Designing a nanobody against UPF0225 protein A5662_02430

The target is the UPF0225 protein A5662_02430 from Actinomycetes, or possibly one domain of it. The site combines a helical surface, several strands and neighbouring loops.

Target sequence: MSATDECPCGSGEQFGRCCLPLHAGERQAATAEELMRSRYSAYAVGDLDYVWRTWHPRTRPETLNPSDDVWTGLEILDAVAGQPDDDMGVVEFRAHYRRNRRTGVVHERSRFAVRARRWLYVDGELFA

Starting nanobody: ELQLVESGGGLVQAGGSLTVSCAASGRTSIGSIMGWSRQAPGKERELVAGIFPFGLTFYADTVKGRFTISRDNAKNTLYLQMNSLKPEDTAMYYCAAARNFYDEDDVDYWGQGTQVTVSG

Predicted structure:
Amino acid sequence: MSATDECPCGSGEQFGRCCLPLHAGERQAATAEELMRSRYSAYAVGDLDYVWRTWHPRTRPETLNPSDDVWTGLEILDAVAGQPDDDMGVVEFRAHYRRNRRTGVVHERSRFAVRARRWLYVDGELFA
Amino acid sequence: ELQLVESGGGLVQAGGSLTVSCAASGRTSIGSIMGWSRQAPGKERELVAGIFPFGLTFYADTVKGRFTISRDNAKNTLYLQMNSLKPEDTAMYYCAAARNFYDEDDVDYWGQGTQVTVSG
């Protein structure tokens, strides 16, 4: 993934001007939705370190093994709270993927919380 | 209500392979982590493997390299492929769904289990 490629999160911006600065630690996500988009982009480009670093310590796994899925799109369905002044937020989304020759969807309603002035993914509820 | 139903258990010789599966039904949503735990006679239940919505996985040290967890979202079904089975793998295997899978007290739903017996 090049900095001049379109960002995987679907913003329409170049990766280098959208999610890459967050992955690099140059700035922090301002909202739960922005964190969700940046985590999706990290899954899409294989940056598992960013995924782990933005996971709430209470709920994150000690180790992660990657998936072979290819992430092909993100739809934000709803966002409840999660604004800069909030300390909790919820983002519901569909993340589309391809596995071999089949397509699939992850539909999750995810909780986010602020800890030490950073938005972190906590957990979620998966829909079929 | 949510139901988790395991199947595919049975008797297998040491060194053999077996796939167990878990079908989820009865609700439109579940905790985002699914996984497998097992309990051998006279022992505490132990975590075996788990899978997150984006397909990331984790495994107990005792099964790494031998067991593979996967999820088929279209069928709402969880699988555990068990290879190179040992007598020590003999246990009741339970499917679970949770928001947090590292503490058994945090598991939201358990299945009734499927028996796997590995003979030597």
């Amino acid at each position: 993934m090049s900095a001049t490629d379109e960002c995987p999160c679907g913003s329409g911006e170049q990766f280098g001007r959208c999610c890459l600065p967050l992955h690099a630690g140059e700035r922090q996500a301002a909202t739960a939705e922005e964190l969700m988009r940046s985590r999706y982009s990290a899954y899409a480009v294989g940056d598992l370190d960013y995924v782990w670093r933005t996971w709430h310590p209470r709920t994150r796994p000690e180790t992660l093994n990657p998936s072979d899925d290819v992430w092909t799109g993100l739809e934000i369905l709803d966002a409840v709270a999660g604004q800069p002044d909030d300390d909790m937020g919820v983002v519901e989304f569909r993340a589309h993927y391809r596995r071999n020759r089949r397509t699939g969807v992850v539909h999750e309603r995810s909780r986010f919380a602020v800890r030490a002035r950073r938005w972190l993914y906590v957990d979620g509820e998966l829909f079929a | 209500e949510l139901q988790l139903v395991e199947s595919g258990g049975g008797l297998v010789q040491a060194g053999g392979s077996l796939t167990v599966s878990c079908a989820a039904s009865g609700r439109t949503s579940i905790g985002s982590i699914m996984g497998w735990s097992r309990q051998a006679p006279g022992k505490e239940r132990e975590l075996v493997a788990g899978i997150f919505p984006f397909g990331l996985t984790f495994y107990a040290d005792t099964v790494k390299g031998r067991f593979t967890i996967s999820r088929d979202n279209a069928k709402n079904t969880l699988y555990l492929q068990m290879n190179s089975l040992k007598p020590e793998d003999t246990a009741m295997y339970y499917c679970a769904a949770a928001r947090n899978f590292y503490d058994e007290d945090d598991v939201d739903y358990w299945g009734q289990g499927t028996q796997v017996t590995v003979s030597g």

Residues are numbered sequentially along each chain, not by an antibody scheme. All structures and binding changes here come from computer prediction, not from laboratory measurement. Each mutant is made from, and compared with, the best design so far, called the incumbent.

Q: In the binder's CDR2, Phe52 rests against target Trp55 and Pro61, while Thr57 forms backbone hydrogen bonds with target Asn65. What do F52I and T57V do together?

A: Predicted affinity is much lower, and both are discarded. Val57 keeps the backbone bonds, but Ile52 retains only Trp55. Losing Pro61 may contribute, though the two substitutions cannot be judged separately.

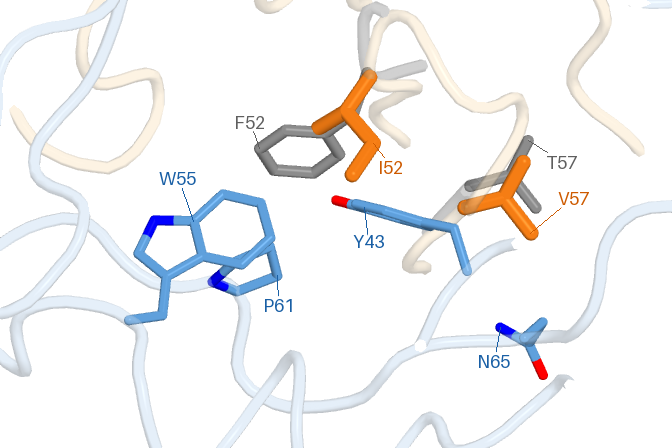
F52I and T57V with target Tyr43, Trp55, Pro61 and Asn65; old side chains are gray, new ones orange and target residues blue. Throughout, dashed lines are the polar contacts of just the one model drawn; the text goes by what most predictions agree on, which may be fewer bonds.

Q: Thr28 in CDR1 pairs its backbone with that of target Ala128. How does T28Y fare?

A: The calculation disfavors it. Tyr28 leans on Ala128 without the hydrogen bond, perhaps because its bulky ring displaces the backbone.

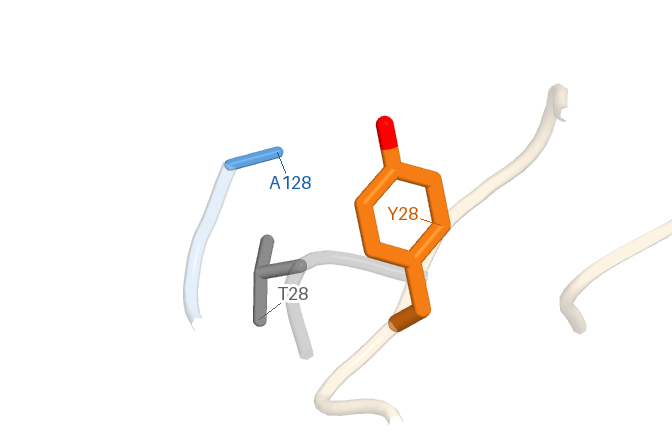
T28Y beside target Ala128.

Q: Ile30 in CDR1 shares a backbone hydrogen bond with target Leu126. What follows from I30K?

A: Predicted binding is reduced. Lys30 only grazes target Glu125, and the backbone bond disappears. Binder Thr28 and Ser29 also let go of target Ala128 and Phe127, suggesting that lysine unsettles this whole stretch.

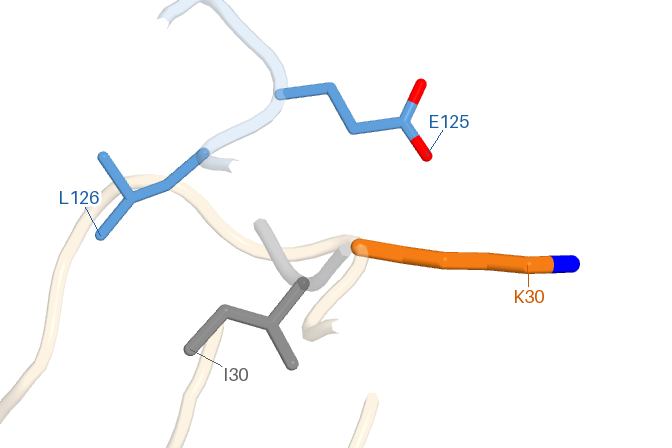
I30K with target Glu125 and Leu126.

Q: Leu56 in CDR2 sits among target Tyr43, Leu48, Leu64 and Pro66. What does L56I change?

A: Predicted binding is essentially unchanged, so leucine stays. Ile56 keeps all but Pro66, a contact that seems dispensable.

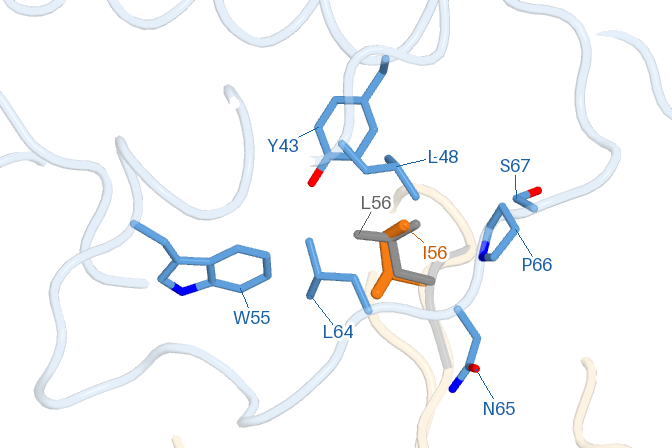
L56I with target residues including Tyr43, Leu48, Leu64 and Pro66.

Q: Binder Thr57 holds target Asn65 through backbone hydrogen bonds. What happens with T57I?

A: This mutant has lower predicted affinity. One bond to Asn65 goes, as does the bond between framework Arg71 and target Arg99, and nearby CDR2 contacts shift. The larger, nonpolar side chain may reposition the loop.

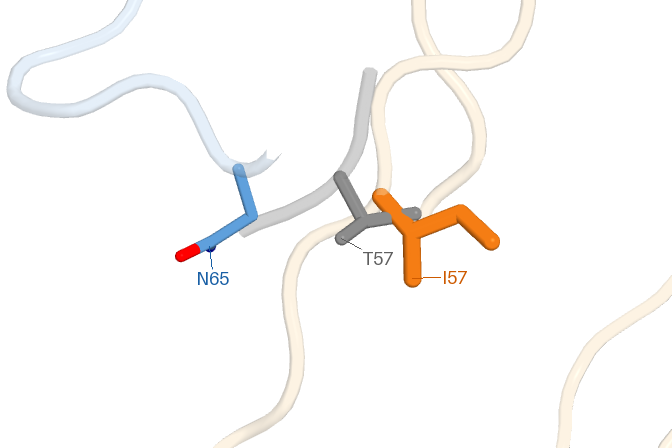
T57I beside target Asn65.

Q: Phe54 in CDR2 occupies a hydrophobic pocket of target Tyr43, Trp71, Phe93 and Ala95. How does F54M compare?

A: Predicted affinity is higher, and this mutant becomes the incumbent. Met54 trades Phe93 for target Val106, while binder Ser32 loses one hydrogen bond to target Gly124. A flexible hydrophobic chain may fit the pocket more easily than a rigid ring.

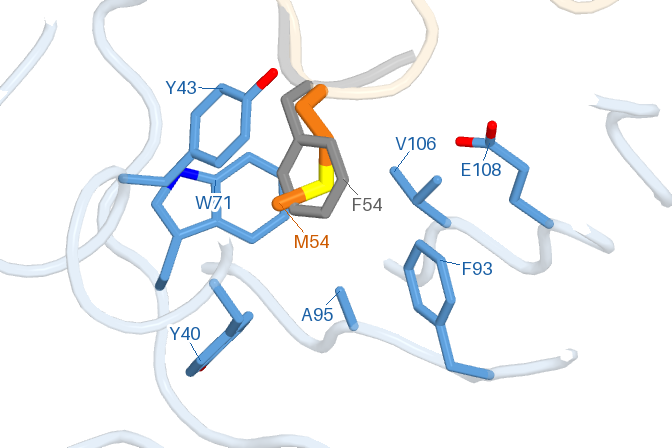
F54M with target residues including Tyr43, Trp71, Phe93, Ala95 and Val106.

Q: Pro53 in CDR2 now lies against target Glu108 and Leu126. What is the effect of P53V?

A: The substitution is disfavored by the calculation. Val53 keeps both contacts and adds target Val106, and binder Ser29 gains a hydrogen bond to target Glu125. These gains do not explain the result, although a branched nonpolar group may be a poor neighbour for charged Glu108.

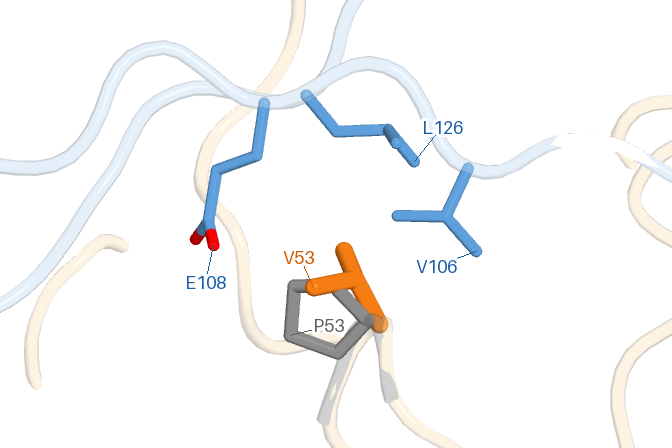
P53V with target Val106, Glu108 and Leu126.

Q: Binder Phe52 currently touches target Trp55, Pro61 and Leu64. What does F52K do?

A: Predicted binding is sharply reduced. The nanobody cannot be placed reliably, so there are no contacts to interpret. A long, positively charged side chain is plausibly costly to bury here.

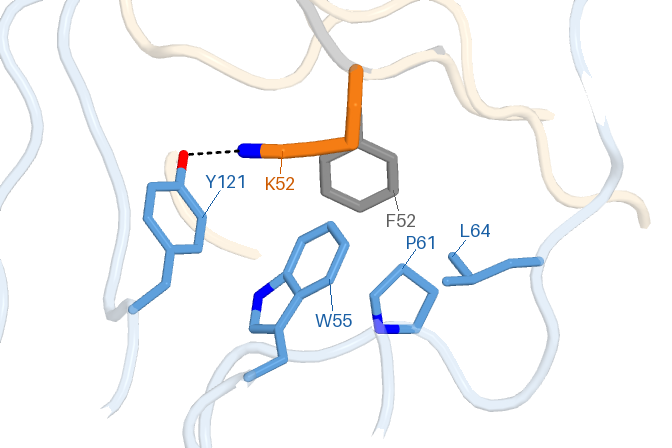
F52K with target Trp55, Pro61, Leu64 and Tyr121.

Q: Binder Thr28 bonds to the backbone of target Ala128, and binder Met54 meets target Tyr43, Trp71, Ala95 and Val106. What comes of combining T28D and M54I?

A: The calculation strongly disfavors the pair and yields no trustworthy arrangement of the complex. Either an acid near the end of the target chain or a branched residue in the pocket could be responsible.

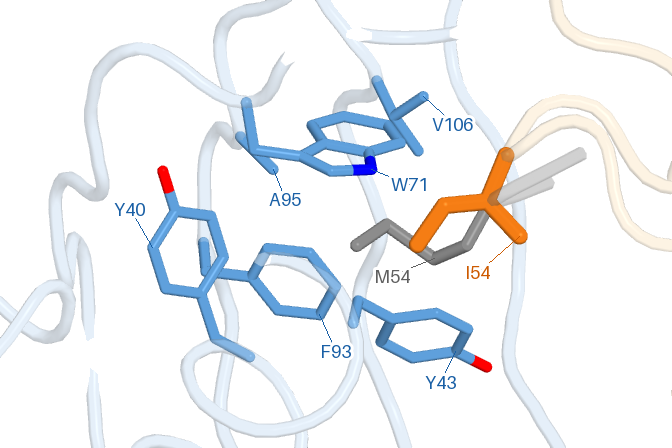
M54I with target residues including Tyr43, Trp71, Ala95 and Val106.

Q: Binder Leu56 contacts target Tyr43, Leu48, Leu64 and Pro66, while Tyr102 in CDR3 rests on target Pro61. How do L56V and Y102N fare together?

A: Predicted binding is improved, and both are carried forward. Val56 keeps Tyr43 and Leu64, and Asn102 hydrogen-bonds to the backbone of target Arg58. Binder Ser29 and Ser32 gain bonds to target Glu125 and Gly124, while binder Met54 leaves target Val106. The new hydrogen bonds may outweigh the lost packing, but neither substitution can be credited alone.

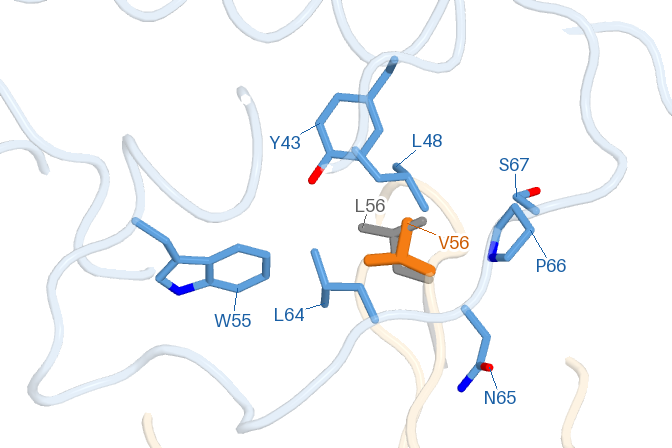
L56V with target residues including Tyr43, Leu48, Leu64 and Pro66.

Q: Asn100 in CDR3 lies against target Thr59. What does N100R bring?

A: Predicted affinity is about the same, and the incumbent stands. Arg100 still touches Thr59 but approaches target Arg58, where like charges may offset any benefit.

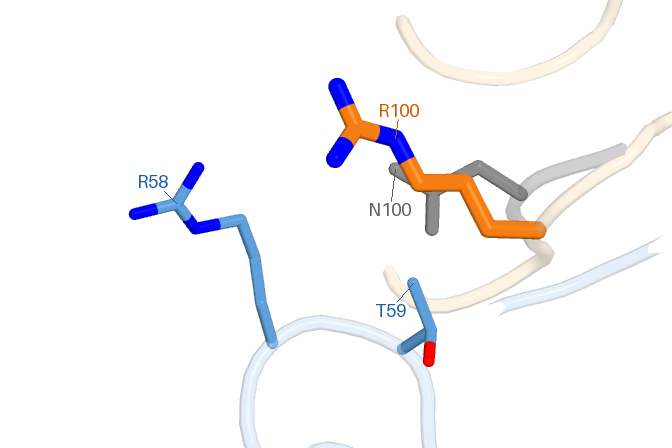
N100R with target Arg58 and Thr59.

Q: Binder Val56 nestles against target Tyr43 and Leu64. How does V56A compare?

A: Predicted affinity is lower. Ala56 merely brushes these residues, and binder Pro53 loses target Leu126. A methyl group is probably too small for a patch that accommodates leucine, isoleucine and valine.

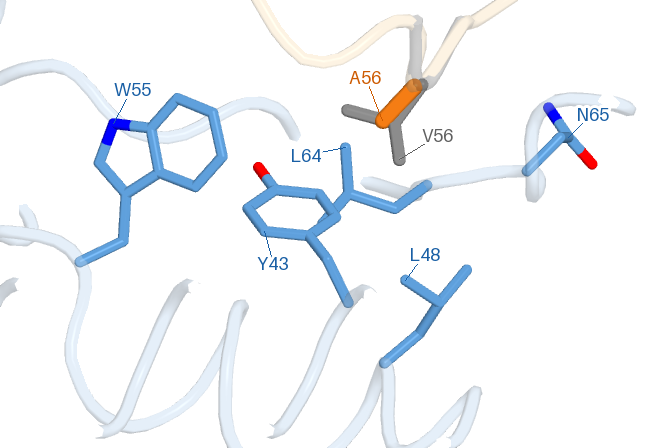
V56A with target residues including Tyr43, Leu64 and Asn65.

Q: Binder Pro53 still adjoins target Glu108 and Leu126 in the incumbent. What happens with P53S?

A: The calculation favors it, making this the new incumbent. Ser53 hydrogen-bonds to Glu108 while keeping Leu126, and binder Met54 regains target Val106. The hydroxyl likely gives the carboxylate a partner that neither proline nor valine offers.

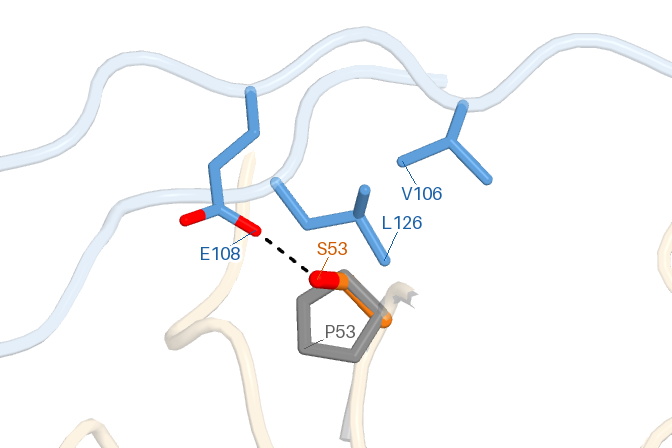
P53S with target Val106, Glu108 and Leu126.

Q: Ser29 in CDR1 hydrogen-bonds to target Glu125 and touches target Phe127. What is the effect of S29T?

A: Predicted binding holds roughly level, so serine remains. Thr29 keeps only Phe127, which suggests that the Glu125 bond contributes little.

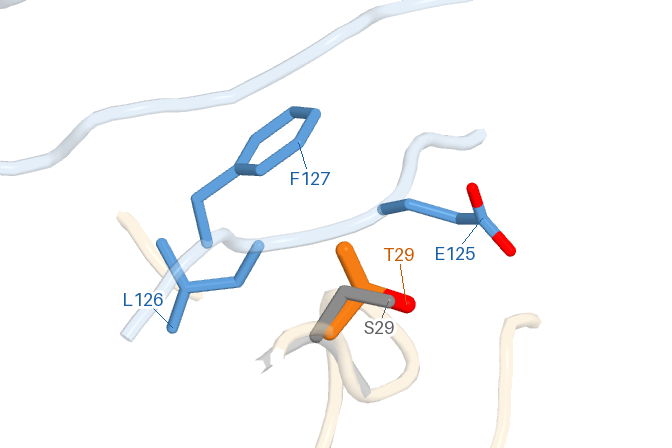
S29T with target Glu125, Leu126 and Phe127.

Q: The ring of binder Phe52 lies on target Trp55 and Pro61. What follows from F52D?

A: Predicted affinity is higher, and the substitution is kept. Asp52 gives up Pro61, stays against Trp55 and hydrogen-bonds to target Tyr43. Binder Ser32 gains a bond to target Tyr121, binder Ile33 reaches Trp55, and binder Met54 exchanges target Val106 for Tyr40. A short hydrogen-bond acceptor may suit the tyrosine hydroxyl and let neighbours settle closer. Isoleucine and lysine offer no such side-chain acceptor, though they were tested in earlier backgrounds.

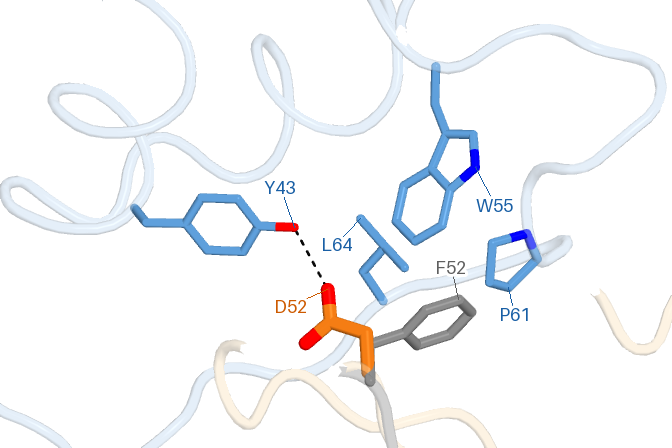
F52D with target Tyr43, Trp55, Pro61 and Leu64.

Q: Binder Thr28 still pairs with the backbone of target Ala128. What does T28N change?

A: The calculation shows no clear preference, and threonine stays. Asn28 preserves the backbone bond, which may be what chiefly matters here.

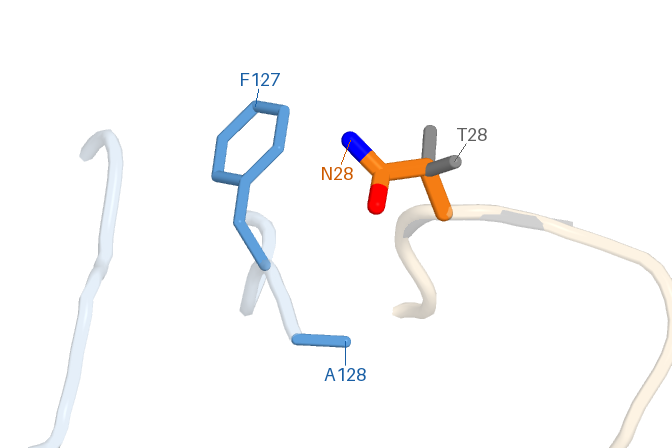
T28N with target Phe127 and Ala128.

The best design overall carries F52D, P53S, F54M, L56V and Y102N. Its predicted affinity is much higher than that of the starting nanobody, and its interface is modelled with confidence.

Final sequence: ELQLVESGGGLVQAGGSLTVSCAASGRTSIGSIMGWSRQAPGKERELVAGIDSMGVTFYADTVKGRFTISRDNAKNTLYLQMNSLKPEDTAMYYCAAARNFNDEDDVDYWGQGTQVTVSG

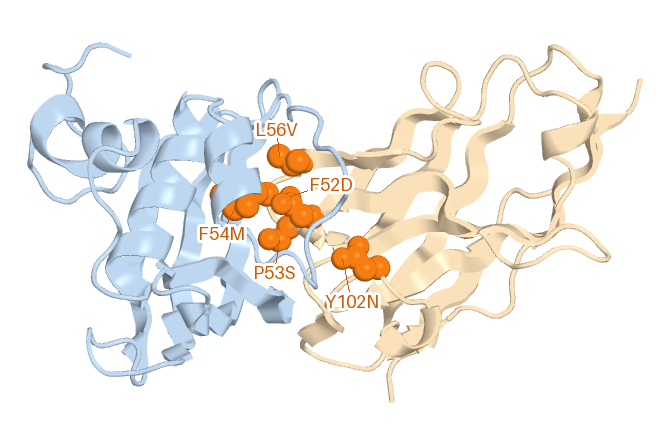
The final complex, with the target pale blue, the binder pale orange and side chains that differ from the start as orange spheres.

Against this target, the predictions favor a CDR2 that sets small polar residues beside hydrophobic ones. Binder Asp52 and Ser53 supply hydrogen bonds to target Tyr43 and Glu108. A flexible methionine at binder position 54 suits the pocket of target Tyr40, Tyr43, Trp71 and Ala95, and position 56 calls for an aliphatic side chain larger than alanine against target Tyr43 and Leu64.

The favored designs also preserve backbone pairing, from binder Thr28, Ile30 and Ser32 to target Ala128, Leu126 and Gly124, and from binder Thr57 to target Asn65. In CDR3, Arg99 forms salt bridges with target Asp123 and Glu125, and Asn102 bonds to the backbone of target Arg58 and Arg60, though neither contribution is tested alone.

In the binder, the predictions argue against tyrosine at 28, lysine at 30 or 52, valine at 53, alanine at 56 and isoleucine at 57, as well as the combinations F52I with T57V and T28D with M54I.